User: The target is TsaE, a tRNA threonylcarbamoyladenosine biosynthesis protein from Paracoccaceae.

Target sequence: MPNINAESPELELAGVVELADDAATARIGAALGAALAPGDAALLLGSLGAGKTALARAAIAARLRMAGRPPEDIPSPTFTLIQVYEADAPIWHADLYRLDGEDEVLELGLDEAFADAIVFVEWPEKLGALAPTRRLELSLTAPAKGGRRLDWRGKGGGWGRVAAVLERAS

Starting nanobody, numbered sequentially along the chain: QVQLAESGGGLVQPGGSLRLSCSASGGDIDFIFGGWYRQAPGKQRELVASILDVGDETTNYADSVKGRFTISRDNVEKRVYLEMNNLKPEDTAVYYCNAAYGVDDYWGQGTQVTVSS

Predicted starting complex, target first:
């Protein structure tokens, strides 16, 4: 469903992707990894177990492979809070579930990463006022019959390439 | 379990051509990412060529093989190919097929390519 701000000159792009199984999550993750650019933040919303980490890991793995990097482990950042990868650009993967407040977010250096890196953030609600105004919101839910549903929304401008790639990979 | 098998390696004279093929079995895989790596004795394994298709097809090549090697895929036959032209002694190595899906990587056993007079 499109998200339209009547006072903005740019139309916000949005869509829905049905993720029937883990293979679909891997395919959409690979599409995101290919389409995102330095300075892009992808904020992953959803309950525990909704598939946020799997989607982010698939995207990071794809970007590393595209950059010709040797295969490497892509562990969950739940306990380390931050994992950083060097592809053709830096990639940060943050899981903020365990944080208590915005002061700890600043200590991680995420504000600087938002400017220069590709950033994936799980539990972005913890960012508060530090959330970038230009961001890709990725909301994952688990329908009762199985699989996952991805509702995505590009806040701010510059999401046309991401939208096109997500549509073609669906 | 996905299994990869390479074929098409062998001994060839400098300037010659070879076509490597990689097939996948034991799973429902469609080579979203396919890659060819090579390893010469005493050297680290290096990426030679890769192909990623998530609606658009993107290929990548090591500088040393650009213009001489071409990667392609056939999703119907579940295969990835490496067409190698104008081969040089420096291309001598074991060539490994790689396929990836999500965070999982699959590797073949390797096929020897030897470029020698």
């Amino acid at each position: 469903m499109p998200n339209i701000n009547a006072e903005s000159p740019e139309l916000e792009l949005a869509g829905v992707v049905e993720l029937a199984d883990d293979a679909a999550t891997a395919r959409i993750g690979a599409a995101l990894g290919a389409a995102l650019a330095p300075g892009d933040a992808a904020l992953l919303l959803g309950s525990l177990g909704a598939g946020k980490t799997a989607l982010a890991r698939a995207a990071i793995a794809a970007r590393l492979r595209m950059a010709g990097r040797p295969p490497e482990d892509i562990p969950s950042p739940t306990f380390t809070l931050i994992q950083v990868y060097e592809a053709d650009a830096p990639i940060w993967h943050a899981d903020l579930y365990r944080l208590d407040g915005e002061d700890e977010v600043l200590e991680l250096g995420l504000d600087e990463a938002f400017a220069d890196a590709i950033v994936f953030v799980e539990w972005p609600e913890k960012l508060g006022a530090l959330a970038p105004t230009r961001r890709l919101e990725l909301s994952l839910t688990a329908p009762a019959k199985g699989g996952r549903r991805l509702d995505w929304r590009g806040k701010g401008g510059g999401w046309g390439r991401v939208a096109a790639v997500l549509e073609r990979a669906s | 379990q996905v299994q990869l098998a390479e074929s098409g390696g062998g001994l060839v004279q400098p300037g010659g051509s070879l076509r490597l093929s990689c097939s996948a079995s034991g799973g429902d895989i469609d080579f979203i990412f396919g890659g060819w790596y090579r390893q010469a004795p005493g050297k680290q394994r290096e990426l030679v060529a890769s192909i990623l298709d998530v609606g658009d097809e993107t290929t990548n090549y090591a500088d040393s093989v650009k213009g001489r090697f071409t990667i392609s895929r056939d999703n119907v036959e579940k295969r990835v190919y490496l067409e190698m032209n104008n081969l040089k002694p420096e291309d001598t190595a074991v060539y490994y097929c790689n396929a990836a899906y999500g965070v999982d990587d699959y590797w073949g056993q390797g096929t020897q390519v030897t470029v020698s007079s």

Reply: All structures and binding outcomes here are computed predictions, not measurements.

User: The first design makes the replacements V54A and G55V. Binder V54 rests against target A30 and A31, while G55 grazes target R168. Would one expect weaker predicted binding than at the start?

Reply: No, better binding is predicted, and this becomes the running best. A54 keeps both contacts and adds packing and a backbone hydrogen bond with target R27. V55 meets target A31, V165, R168 and A169. Shifting bulk along the loop may fit these helices better, though neither replacement is tested alone.

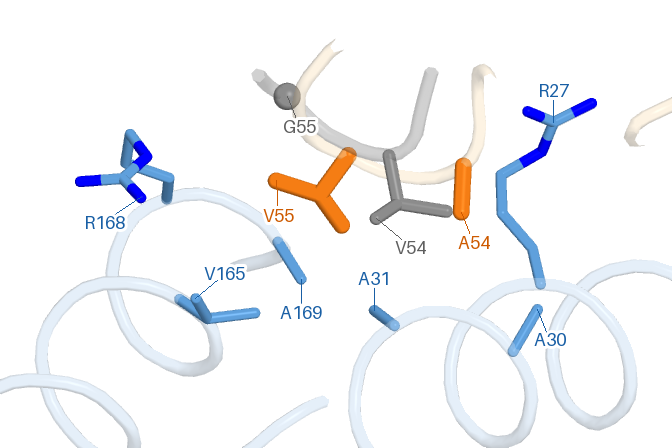
V54A and G55V beside target R27, A30, A31, V165, R168 and A169, with old side chains gray, new ones orange and target residues blue. Throughout, dashed lines are the polar contacts of just the one model drawn; the text counts only contacts that most of the models share.

User: Binder D30 forms a salt bridge with target R27, and Y101 touches target A23. Label D30T with Y101R as gain, loss or neutral.

Reply: Neutral in the predictions, so the running best stays. T30 has no lasting target contact, while R101 lies against target A23 and A26. The salt bridge may be dispensable, or the replacements may offset each other.

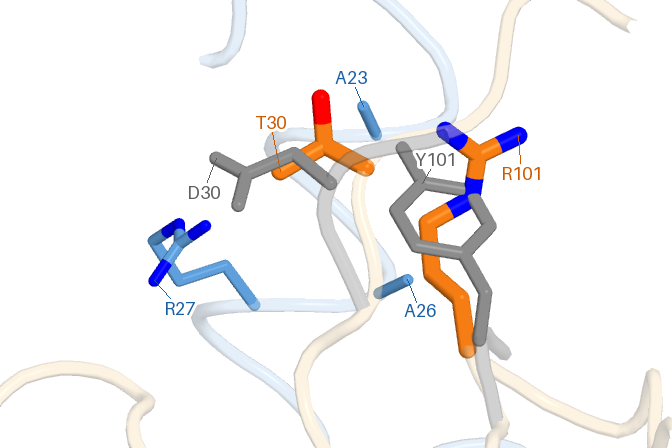
Y101R and D30T with target A23, A26 and R27.

User: Binder L52 leans on target M66, and the G102 backbone hydrogen-bonds to target R65. Is the design with L52F and G102R predicted to be a stronger binder than the running best?

Reply: No, it is predicted to be far weaker and is dropped. It has no reliable placement on the target, so its contacts are unknown. Both replacements add bulk, and either could crowd the helix carrying target R65 and M66.

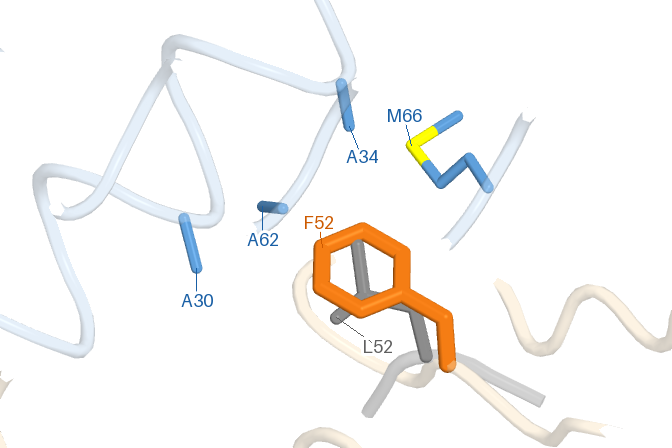
L52F with target A30, A34, A62 and M66.

User: Binder I32, in CDR1, sits against target A26 and R27. Is modelled binding better after I32V, or not?

Reply: Not better; predicted binding is about unchanged, and I32 stays. V32 keeps target R27 but loses A26, while binder Y101 gains a hydrogen bond to the target A23 backbone. A slightly smaller nonpolar side chain seems acceptable here.

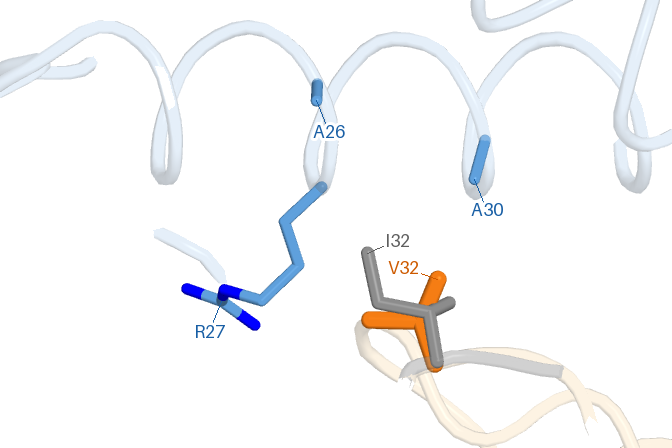
I32V with target A26, R27 and A30.

User: Binder I32 touches target A26 and R27, and A100 touches target R65. Could you say whether I32D with A100D is favourable?

Reply: No, it is highly unfavourable in the predictions and is set aside. No convincing complex emerges. Despite the nearby target arginines, burying aspartate at either packing position may cost more in lost hydration than charge pairing returns.

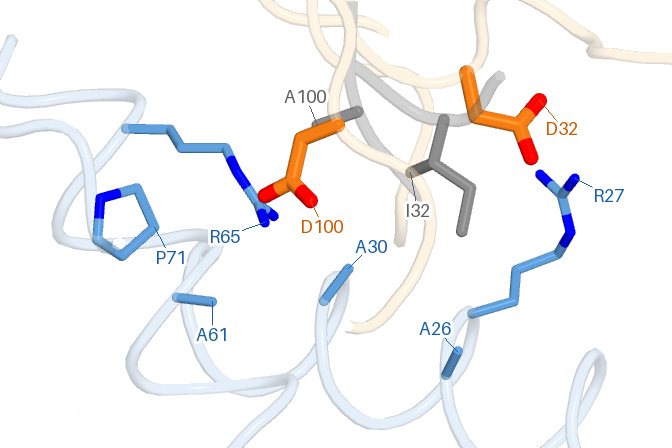
A100D and I32D laid onto the earlier design's pose, with target A26, R27, A30, A61, R65 and P71.

User: Binder A54 nestles against target R27, A30 and A31, with its backbone hydrogen-bonded to R27. Is A54Q expected to make a weaker binder?

Reply: Yes, a much weaker one is predicted, so A54 stays. The bound arrangement is uncertain. Glutamine is probably too long and polar for such a close approach to the target's alanines.

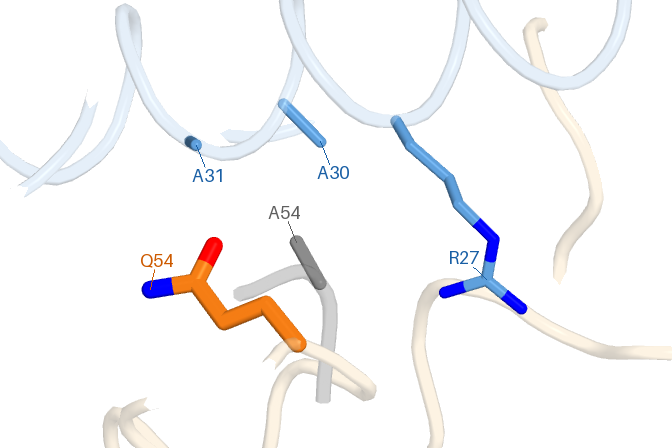
A54Q with target R27, A30 and A31.

User: Binder D56 and D105 form salt bridges with target R168 and R65, respectively. Is the design with D56Y and D105Y predicted to bind less well than the running best?

Reply: Yes, far weaker binding is predicted, and both aspartates stay. Y56 lies against target A164, V165 and R168, and Y105 against target R65 and P71. Binder T58 gains contact with target M66 and binder V103 a backbone hydrogen bond to R65, while binder V55 loses target A169. The added packing apparently cannot replace the salt bridges, though their separate worth is unknown.

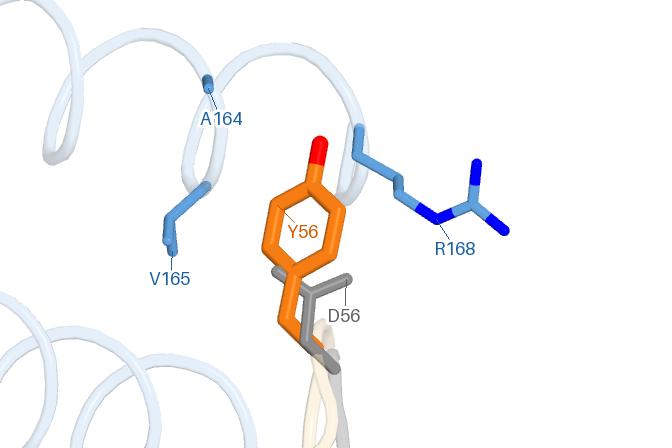
D56Y with target A164, V165 and R168.

User: Binder D30 pairs with target R27, and L52 contacts target M66. Label D30T with L52W as gain, loss or neutral.

Reply: A large predicted loss, leaving the running best unchanged. The binder cannot be placed with confidence. Since D30T is tolerated alongside Y101R, crowding by tryptophan is the likelier cause, although L52W is not tested alone.

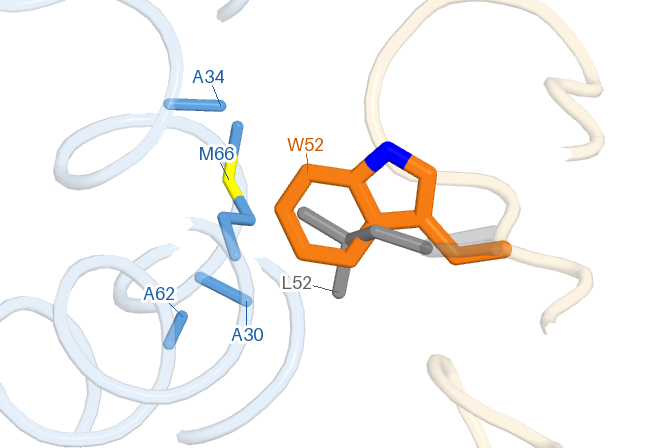
L52W with target A30, A34, A62 and M66.

User: L52R and D105E alter the binder's contact with target M66 and its salt bridge with target R65. Is this design modelled as stronger than the running best?

Reply: No, it is expected to be much weaker, and neither replacement is kept. There is no dependable structure to inspect. Arginine may bring charge onto a nonpolar patch, or glutamate's extra length may misalign the salt bridge.

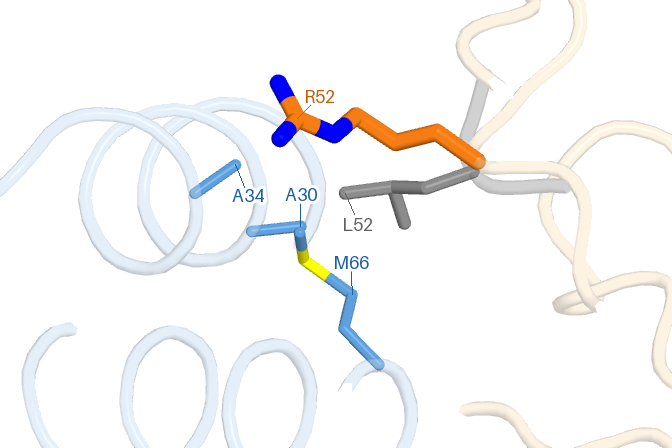
L52R laid onto the earlier design's pose, with target A30, A34 and M66.

User: Back at binder A54, against target R27, A30 and A31, is computed binding better after A54S, or not?

Reply: It is predicted to be worse, so alanine remains. S54 keeps the backbone hydrogen bond to target R27 and contacts with A30 and A31, but no longer packs against R27. Serine seems to fit, yet its hydroxyl probably suits this nonpolar spot poorly.

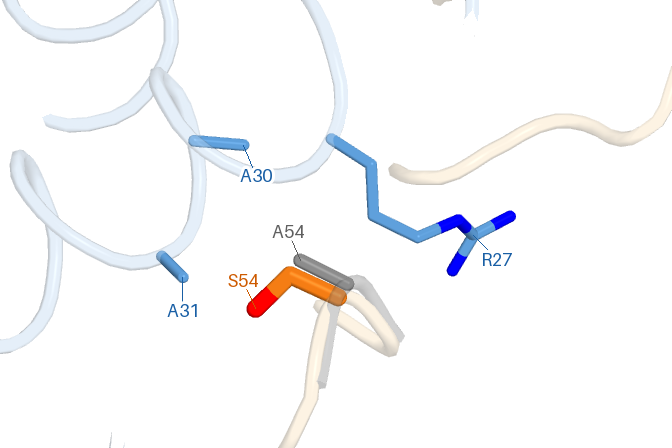
A54S with target R27, A30 and A31.

User: Binder I32 rests on target A26 and R27, while S50 only brushes target M66. Is I32N with S50Y a favourable change?

Reply: No, the prediction is strongly unfavourable, and the pair is discarded. No clear binding mode appears. Asparagine may spoil nonpolar packing, or tyrosine may be too large beside target M66.

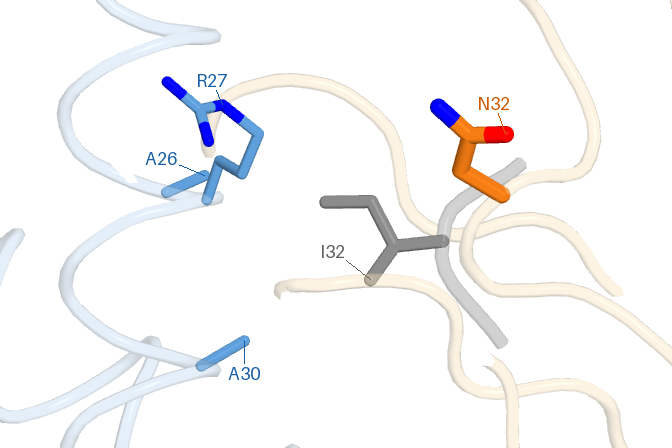
I32N with target A26, R27 and A30.

User: A54Y puts an aromatic ring where the binder's alanine meets target R27, A30 and A31. Is it expected to weaken binding?

Reply: Yes, predicted binding is far weaker, and A54 is retained. The new contacts cannot be read reliably. Together with glutamine and serine, this suggests that the position needs something both small and nonpolar.

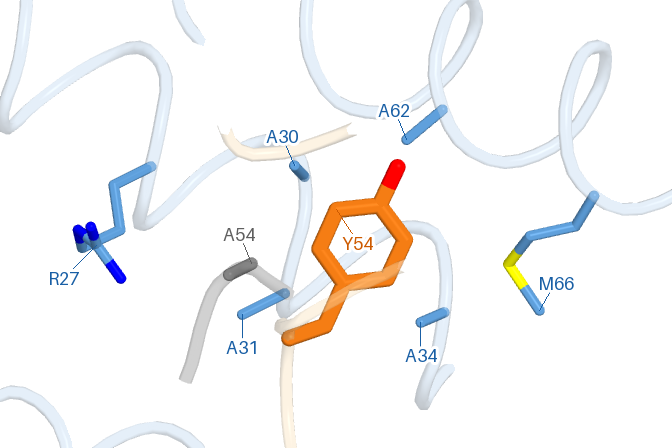
A54Y with target R27, A30, A31, A34, A62 and M66.

User: Binder T58 skims target M66, and G102 makes a backbone hydrogen bond to target R65. Is weaker binding expected from T58I with G102S?

Reply: No, far better binding is predicted, and both enter the running best. I58 lightly touches target A34 and M66, while S102 keeps the backbone bond. These small contact changes do not explain so large a gain. Isoleucine may suit the nonpolar surroundings, or serine may steady CDR3, but neither can be credited alone.

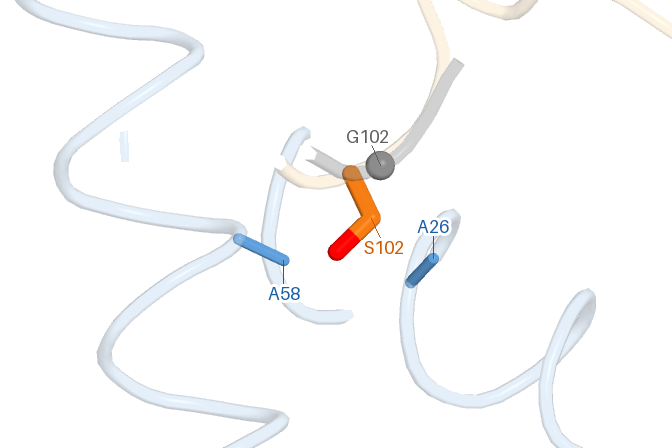
G102S with target A26 and A58.

User: Binder G34, in CDR1, has no persistent target contact. Label G34Y as gain, loss or neutral.

Reply: A predicted gain, and it joins the running best. Y34 makes no stable contact with the target either, but binder L52 regains its packing against target M66. The effect is probably indirect, perhaps through the ring supporting neighbouring binder loops.

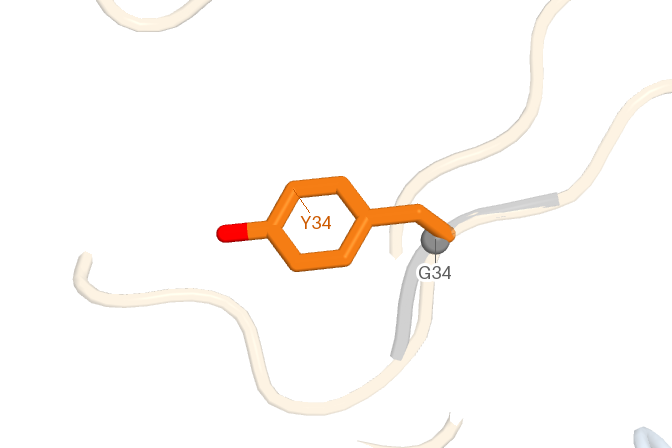
G34Y, with no target residue close enough to be drawn.

User: Binder F33 lies against target R65. Is the F33L design predicted to be stronger than the running best?

Reply: No, it is modelled as weaker, so F33 stays. L33 touches target A62 and R65, and binder A54 gains a backbone hydrogen bond to target R27. However, binder I32, L52 and A54 lose their contacts with target A26, M66 and A30, respectively. The flat ring may help seat the surrounding residues.

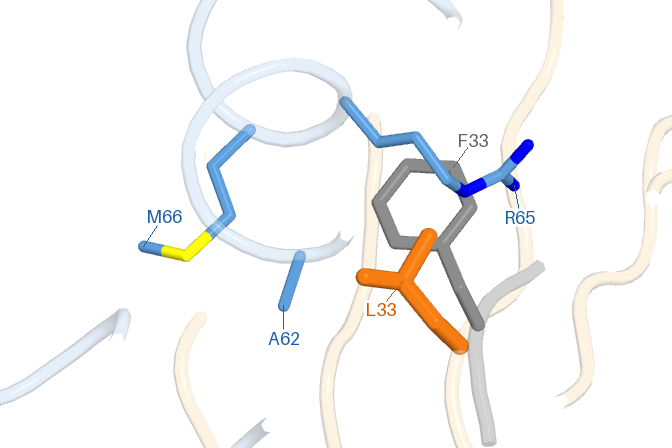
F33L with target A62, R65 and M66.

User: Which design is best overall?

Reply: The one carrying G34Y, V54A, G55V, T58I and G102S. It is predicted to bind far better than the start, with a confidently modelled interface.

Its sequence: QVQLAESGGGLVQPGGSLRLSCSASGGDIDFIFYGWYRQAPGKQRELVASILDAVDEITNYADSVKGRFTISRDNVEKRVYLEMNNLKPEDTAVYYCNAAYSVDDYWGQGTQVTVSS

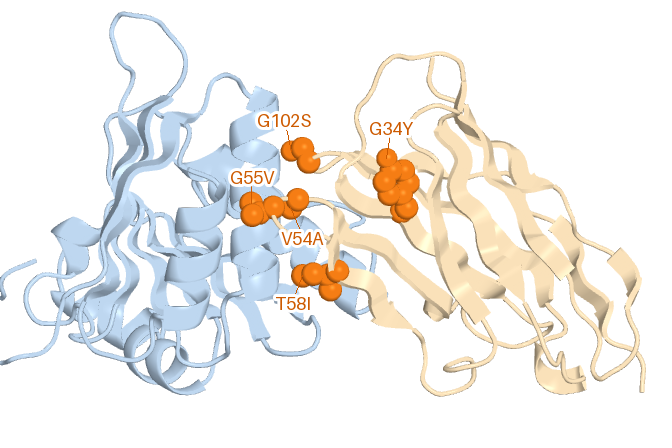
The whole final complex, with the target pale blue, the binder pale orange and side chains that differ from the start as orange spheres.

User: What does this target want from a binder?

Reply: The predictions favour compact nonpolar side chains against its alanine-rich helices. That means binder alanine at 54 against target A30 and A31, valine at 55 toward target A31 and V165, isoleucine or valine at 32 beside target R27, and leucine at 52 on target M66.

Target R65 gathers several partners: the binder's aromatic F33, small A100, S102 backbone and acidic D105. Binder D56 pairs with target R168, and keeping both aspartates is favoured, whereas binder D30 appears more negotiable. Binder Y101 meets target A23 and A26, while framework Y37, L47 and W107 cover the target loop at G68 and P70. Binder Y34 and the I58 and S102 pair are also favoured, despite adding little direct contact.

The predictions disfavour large or polar residues at binder 54, leucine at 33, and trading both D56 and D105 for tyrosine. Bulky or charged residues at 52 and polar ones at 32 also look risky, though that evidence comes only from paired replacements.